A minibinder for a polyhydroxyalkanoic acid synthase

We begin with a phenylalanine. It sits on a helix of our target, a polyhydroxyalkanoic acid synthase from Myxococcota, in a hydrophobic patch bordered by lysines and arginines. Against this patch we have a minibinder of 83 residues. Every structure and outcome here comes from a computer prediction, and none has been tested at the bench.

Here is the target sequence, which may be one domain of the enzyme: MGLKHEIHHGLEPDLAKKAIDKAMEAYSARFADYNPRFEWKSDSRGELGFKAKGVTVDGSIEIVGSKILVDLDVPFLLRVFKGKAMDVIDREVKKWVEKARNGEI

And here is the starting binder: NEEDEEGEPVSEEELARLLGSPEARRLHREAMEARRRFRRLGDEYEIDYLPKMIALVIEVGKQGNPELLRKARRFAAQLDAQD

Folding the sequences together gives this model.
């Protein structure tokens, strides 16, 4: 709730943003049945979410220096899933950050 | 999460018997099939399992049965602890 999840990236800002775009595309494809969404709201901050059976989960992802900050606003009904959902996002973002570092995007 | 830690462990079979709607029973079966693949084949298959468990908890929540919802959430927490 109060603390955002931090992911180190070590990339130039534009490349970090591209890595996030790739991660969000992959996430959206995997969550296709649940109305996934992602939209940059500024040069460095995006909003993400999905809707499953009428229930909405929202979150944000932001580039701040060498870090990517992720926050999820999970409704009380789904609170049991917050940790796992964050772990999945962390893994996907780290994958694309590493691919970006290796010149694969 | 205090709700997720209350009560006795809930088995897959017990939860299956308690689910009242065809949709909840379908989601439970599909979630367990996806989880078996995730446990057998690795973390990349976790994405197939998690949304189905989320959908199951939501579907159970719509039934207005607080005890069943607590059991479904407890079951989800138990599975997460095993992962």

That phenylalanine is the target's Phe81. The binder's third helix lays Leu50, Met53, Ile54 and Val57 against it, and the fourth adds Ala76. Around them, acidic binder residues pair with the target's Lys53, Lys84 and Arg91. All mutations are in the binder, and each variant is made from the best design so far, which we call the current lead.

We start with Leu50 to Glu and Met53 to Gln. Computationally, this variant binds very unfavorably compared with the current lead, the starting design. Both original side chains cover the target's Phe81, and Leu50 also touches Lys84. The variant has no reliable placement, plausibly because polar groups make a poor cover for an aromatic ring.

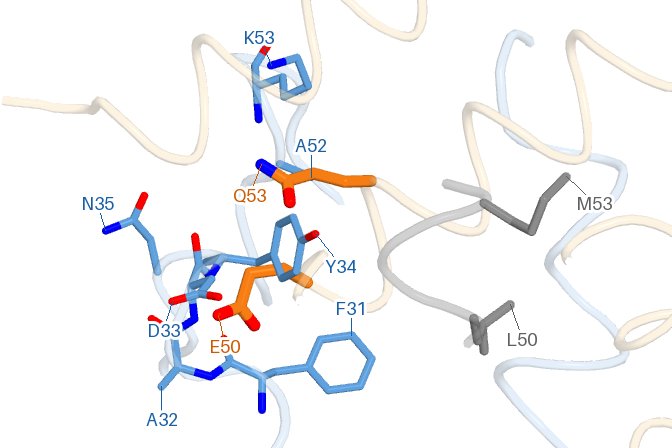
Leu50 to Glu and Met53 to Gln, overlaid on the earlier pose with target Phe31, Tyr34 and Lys53; old side chains are gray, new ones orange and target residues blue. Here and below, any dashes link polar atoms that lie close in one sampled model; the text goes by what most predictions agree on, which may be fewer bonds.

Next come Asn1 to Trp and Ala55 to Asp. By the model's reckoning, this is a much weaker binder. Asn1 only grazes the target's Arg79 and Val80, while Ala55 rests against its Tyr34 and Lys53. Aspartate may fit that spot poorly, but with no trustworthy structure we cannot separate the two mutations.

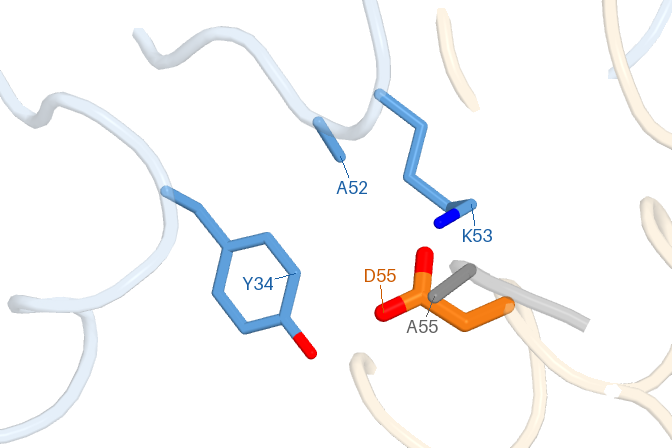
Ala55 to Asp, overlaid on the earlier pose beside target Tyr34, Ala52 and Lys53.

Now take Glu3 to Arg with Ile54 to Thr. Affinity probably sinks far below the current lead's, and the complex becomes uncertain. Glu3 has no lasting partner, whereas Ile54 nestles among the target's Phe50, Leu78 and Phe81. The smaller, more polar threonine is the likelier culprit.

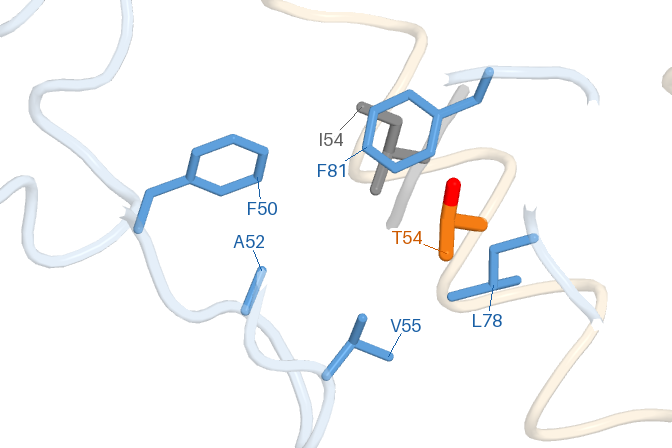
Ile54 to Thr, with target Phe50, Leu78 and Phe81.

With Arg73 to Lys and Ala76 to Leu, predicted binding is much weaker. Arg73 lies along the target's Phe76 and Leu77 and hydrogen bonds to their backbone, while the binder's Ala76 meets Val80 and Phe81. No dependable arrangement emerges. Lysine may not reproduce arginine's hydrogen bonds, and leucine may need too much room.

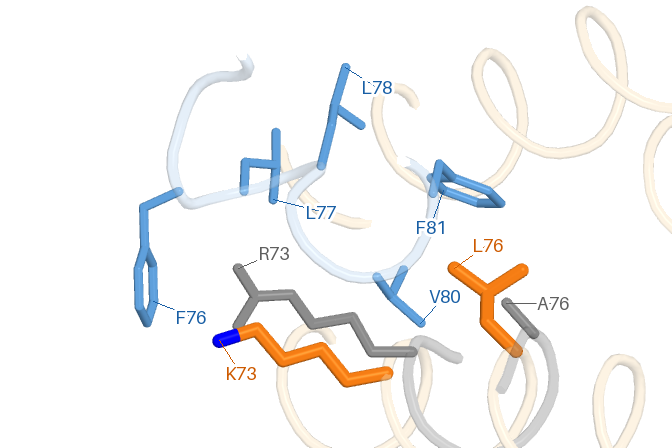
Arg73 to Lys and Ala76 to Leu, overlaid on the earlier pose near target Phe76, Leu77, Val80 and Phe81.

The binder carrying Leu27 to His and Glu46 to Asp compares very unfavorably in the calculation, which cannot place it reliably. Leu27 just brushes the target's Lys53, but Glu46 forms salt bridges with Lys84 and Arg91. Aspartate keeps the charge and is one carbon shorter, so reach may matter here.

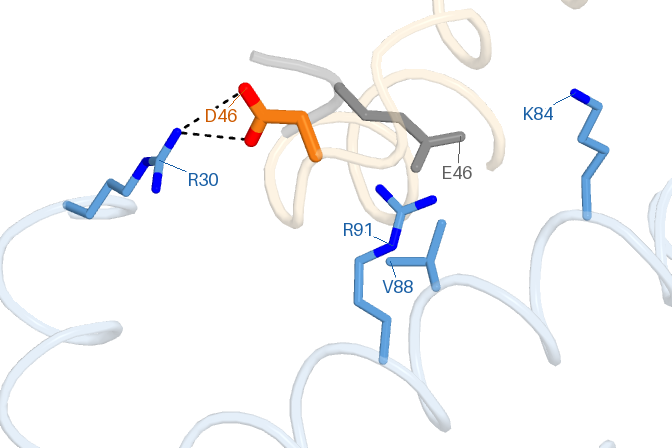
Glu46 to Asp, with target Lys84, Val88 and Arg91.

Consider Glu2 to Asp with Asp48 to Glu. The model reckons this a stronger binder than the current lead. Neither original residue holds a steady contact. Now Asp2 forms a salt bridge with the target's Arg79, and Glu48 leans on and pairs with Arg30, although the binder's Arg73 leaves Phe76. Adjusting length seems to bring the same charges to the basic rim, though either mutation could be responsible. This variant becomes the current lead.

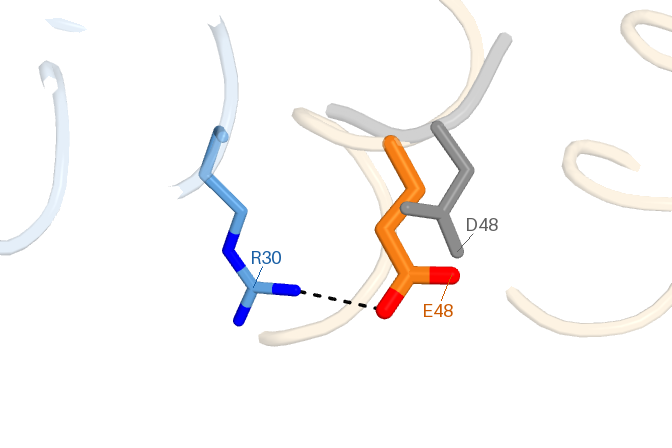
Asp48 to Glu, with target Arg30.

From there we make Glu59 to Arg and Arg73 to Met. Affinity probably falls well below the new lead's, and the docking is unresolved. Glu59 pairs with the target's Lys53, so arginine would turn attraction into repulsion. Arg73 by now rests on the target's Val80, and methionine's share in the loss is unclear.

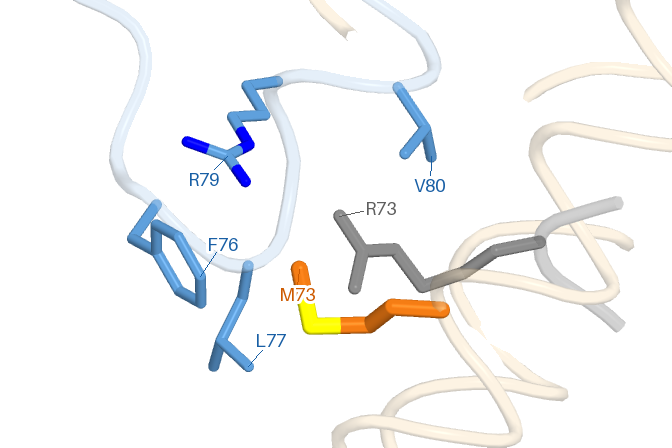
Arg73 to Met, with target Phe76, Leu77, Arg79 and Val80.

In the variant with Glu5 to Ala and Ala55 to Asp, the computed bond with the target is much weaker. Position 5 gives up its contact with the target's Val80. Asp55 gains a hydrogen bond to Tyr34 but leaves Lys53, and the binder shifts. Its Glu23 and Glu48 lose their salt bridges, and its Leu50 loses the target's Ala85. The new hydrogen bond apparently cannot pay for all that.

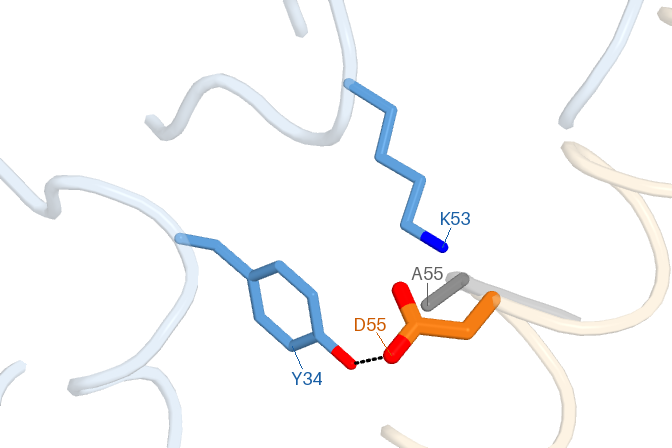
Ala55 to Asp, with target Tyr34 and Lys53.

Then we have Asn1 to Trp with Ile47 to Glu. Computationally, this binds far less favorably, with no settled position. In the current lead, Asn1 touches the target's Phe76 and makes a backbone hydrogen bond with Arg79. Ile47 sits against the target's Arg30, Phe31 and Val88, where burying a carboxylate would probably be costly despite the nearby arginine.

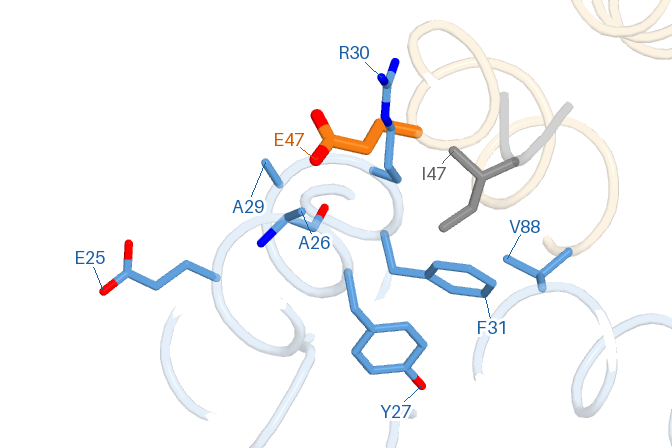
Ile47 to Glu, overlaid on the earlier pose near target Tyr27, Arg30, Phe31 and Val88.

Glu44 to Ile with Glu46 to Gly gives, by the model's reckoning, a much weaker binder, and its placement is unreliable. Glu44 bonds to the target's Arg30 through its backbone, which isoleucine could also do. Glycine, however, removes the side chain that touches Val88 and bridges Lys84 and Arg91, and it may loosen the helix too.

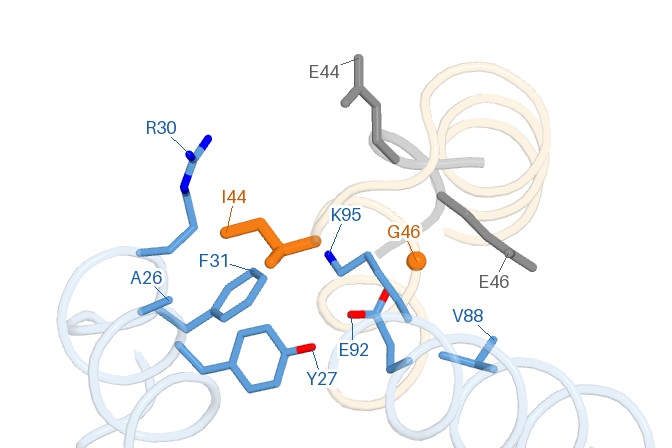
Glu46 to Gly and Glu44 to Ile, with target Arg30, Phe31 and Val88.

With Glu46 to Trp and Leu69 to Val, affinity probably drops a long way. Tryptophan still lies against the target's Lys84 and Val88, but the salt bridges go, as does the one from the binder's Asp83. Val69 scarcely reaches the target's Leu77, which leucine covered, and the binder's Lys62 approaches the like-charged Lys53. Fresh contacts from Pro51 and Arg73 to the target's Tyr34 and Phe76 do not appear to compensate.

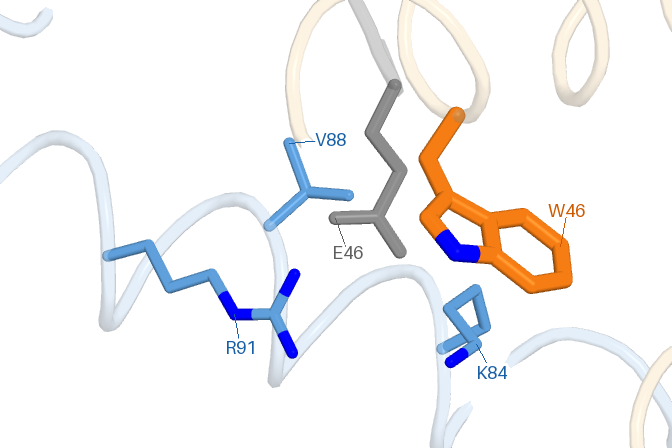
Glu46 to Trp, with target Lys84, Val88 and Arg91.

For Leu50 to Phe with Arg73 to Val, the modelled bond is much weaker than in the current lead. Yet position 50 still meets the target's Phe81, Lys84 and Ala85, and position 73 still meets Val80. The only loss is between the binder's Ala55 and the target's Tyr34, so the contacts hardly explain this result.

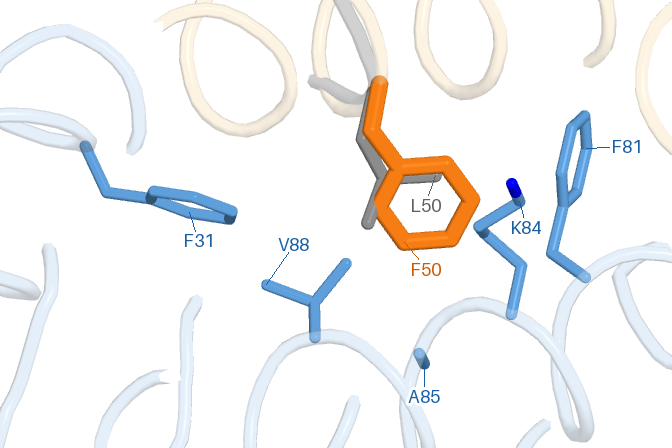
Leu50 to Phe, with target Phe81, Lys84 and Ala85.

The binder carrying Ala55 to Tyr and Val57 to Met also fares much worse computationally. Tyr55 adds the target's Ala52 to alanine's partners, and Met57 keeps Leu77, Leu78 and Phe81. Elsewhere, the binder's Glu48 and Glu59 lose their salt bridges and its Ile58 comes off Leu78. The added bulk may keep the helix from seating properly.

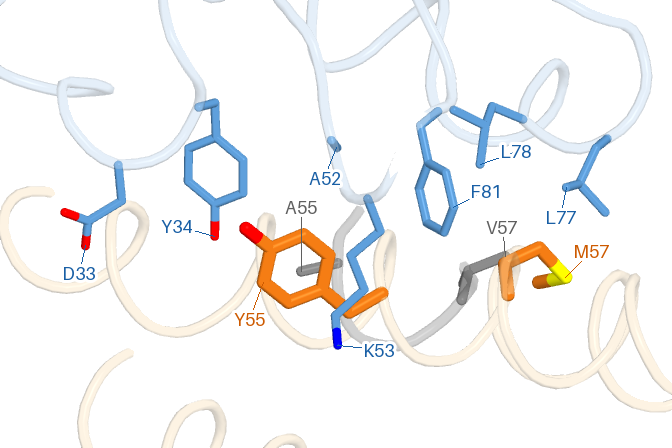
Ala55 to Tyr and Val57 to Met, with target Tyr34, Lys53, Leu78 and Phe81.

We turn to Leu50 to Met with Pro51 to Lys. The model judges this a far weaker binder and finds no convincing way to dock it. Leu50 covers the target's Phe81, Lys84 and Ala85, and Pro51 faces its Phe31 and Tyr34. Lysine may bring an unwelcome charge to those rings, or methionine may lack leucine's fit.

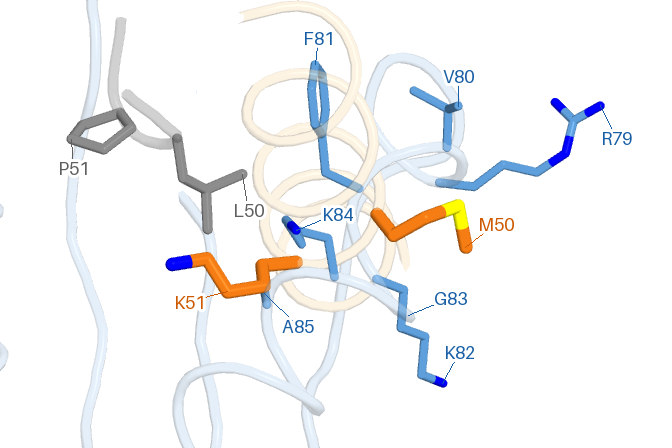
Leu50 to Met and Pro51 to Lys, overlaid on the earlier pose near target Phe81, Lys84 and Ala85.

With Glu5 to Tyr and Ala76 to Lys, affinity probably sinks far below the current lead's, leaving the structure in doubt. Both original residues touch the target's Val80, and Ala76 also touches Phe81. Lysine, like leucine earlier, may be too large for that gap.

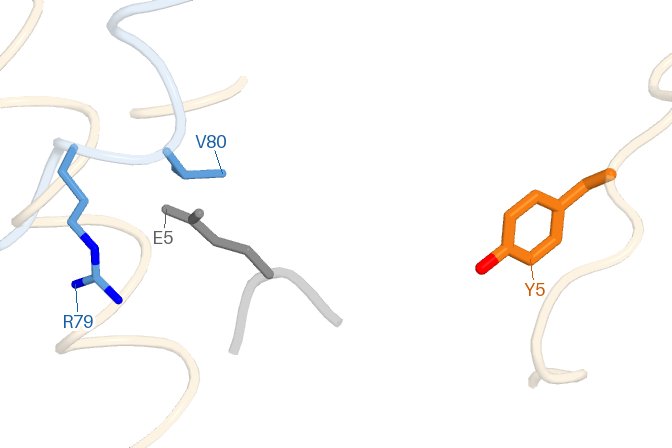
Glu5 to Tyr, overlaid on the earlier pose beside target Arg79 and Val80.

In the Ile54 to Glu and Asp80 to Glu variant, the expected bond is much weaker, and no clear complex emerges. Asp80 lies against the target's Lys84 and near its like-charged Asp87, and glutamate is a modest change there. Glu54 would put a charge among the target's Phe50, Leu78 and Phe81, which again suggests that this position needs a hydrophobic side chain.

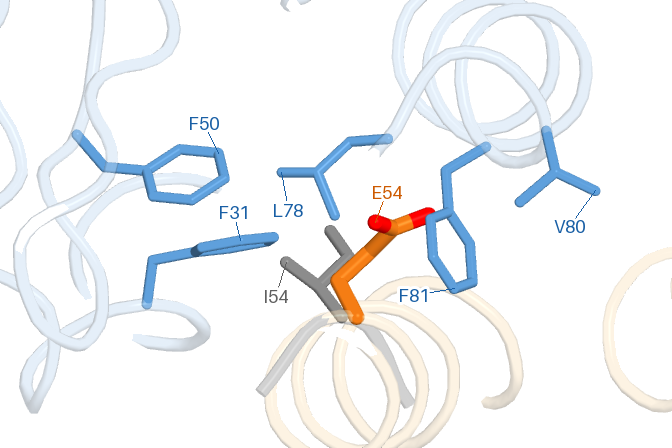
Ile54 to Glu, overlaid on the earlier pose among target Phe50, Leu78 and Phe81.

Now take Glu44 to Pro with Pro51 to Met. Computationally, this binds favorably compared with the current lead. Pro44 keeps the backbone hydrogen bond to the target's Arg30, while Met51 keeps Tyr34 and trades Phe31 for Phe50. The binder's Asp4 pairs with Arg79, and its Ile47 moves from Arg30 to Glu92. On the other side of the ledger, its Leu50 and Ile54 lose Ala85 and Phe50 respectively, and its Arg26 nears the like-charged Lys53. Proline suits the start of a helix better than the middle, and methionine suits aromatic neighbors, so either mutation may help. This becomes the current lead.

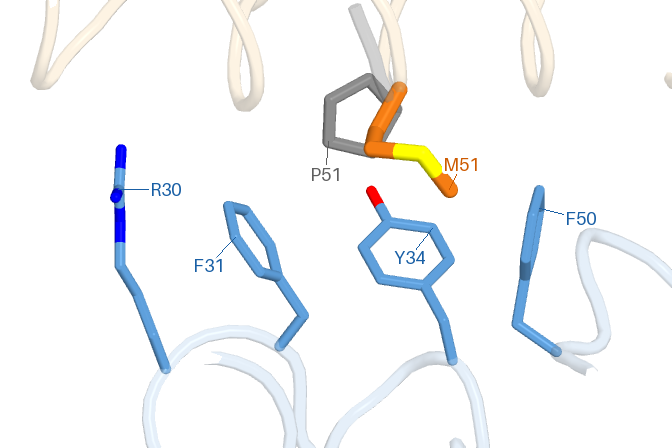
Pro51 to Met, with target Phe31, Tyr34 and Phe50.

On that background we make Ala55 to Asp and Asn65 to Asp. By the model's reckoning, this is a much weaker binder. Asp55 presses on the target's Lys53, which alanine now only skims, but forms no salt bridge. Position 65 stays out of contact. The binder's Glu23, Glu46 and Ile47 each lose a contact, while Ile47, Leu50 and Asp80 gain others. This mixed exchange does not clearly explain so large a drop.

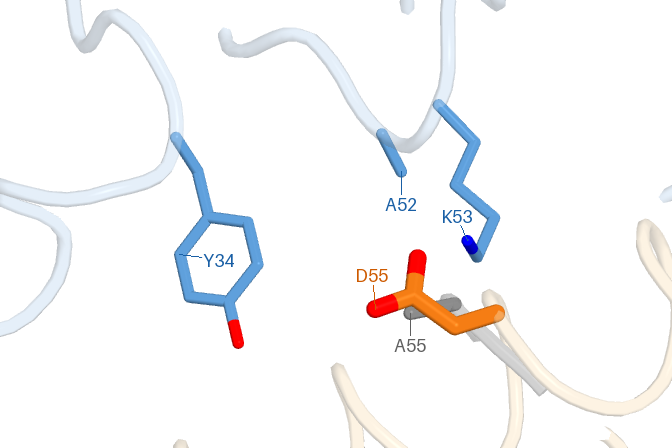
Ala55 to Asp, with target Tyr34, Ala52 and Lys53.

The best design overall, then, carries Glu2 to Asp, Glu44 to Pro, Asp48 to Glu and Pro51 to Met. It is predicted to bind better than the start, with a confidently modelled interface.

Its sequence is: NDEDEEGEPVSEEELARLLGSPEARRLHREAMEARRRFRRLGDPYEIEYLMKMIALVIEVGKQGNPELLRKARRFAAQLDAQD

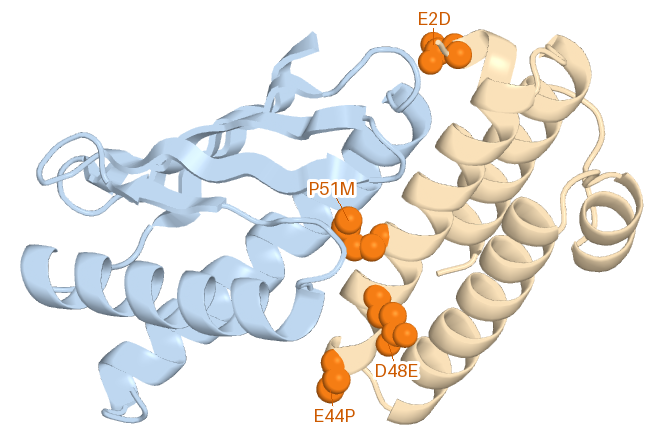
The final complex, with the target pale blue, the binder pale orange and side chains that differ from the start as orange spheres.

So what does this target want? Every variant carries two mutations, so lessons about single positions are inferences. The predictions favor a hydrophobic stripe along the binder's third helix. Leu50, Met53, Ile54 and Val57 gather around the target's Phe81, Ile47 meets Phe31 and Val88, Met51 meets Tyr34 and Phe50, and Ile58 reaches Val55 and Leu78. From the fourth helix, Leu69 covers the target's Leu77 and Arg73 rests on Val80. Small alanines are favored at binder positions 55 and 76.

At the rim, the predictions favor acids that can reach the target's basic residues: Glu46 for Lys84 and Arg91, Glu23 for Lys53, Asp4 for Arg79 and Asp83 for Lys84. The salt bridges from Asp2 and Glu48 do not persist in the final model, so individual rim pairings may be interchangeable. What the predictions disfavor is polarity or charge in the hydrophobic stripe, larger side chains in place of those alanines, a positive charge at position 59, and shortening or neutralizing Glu46.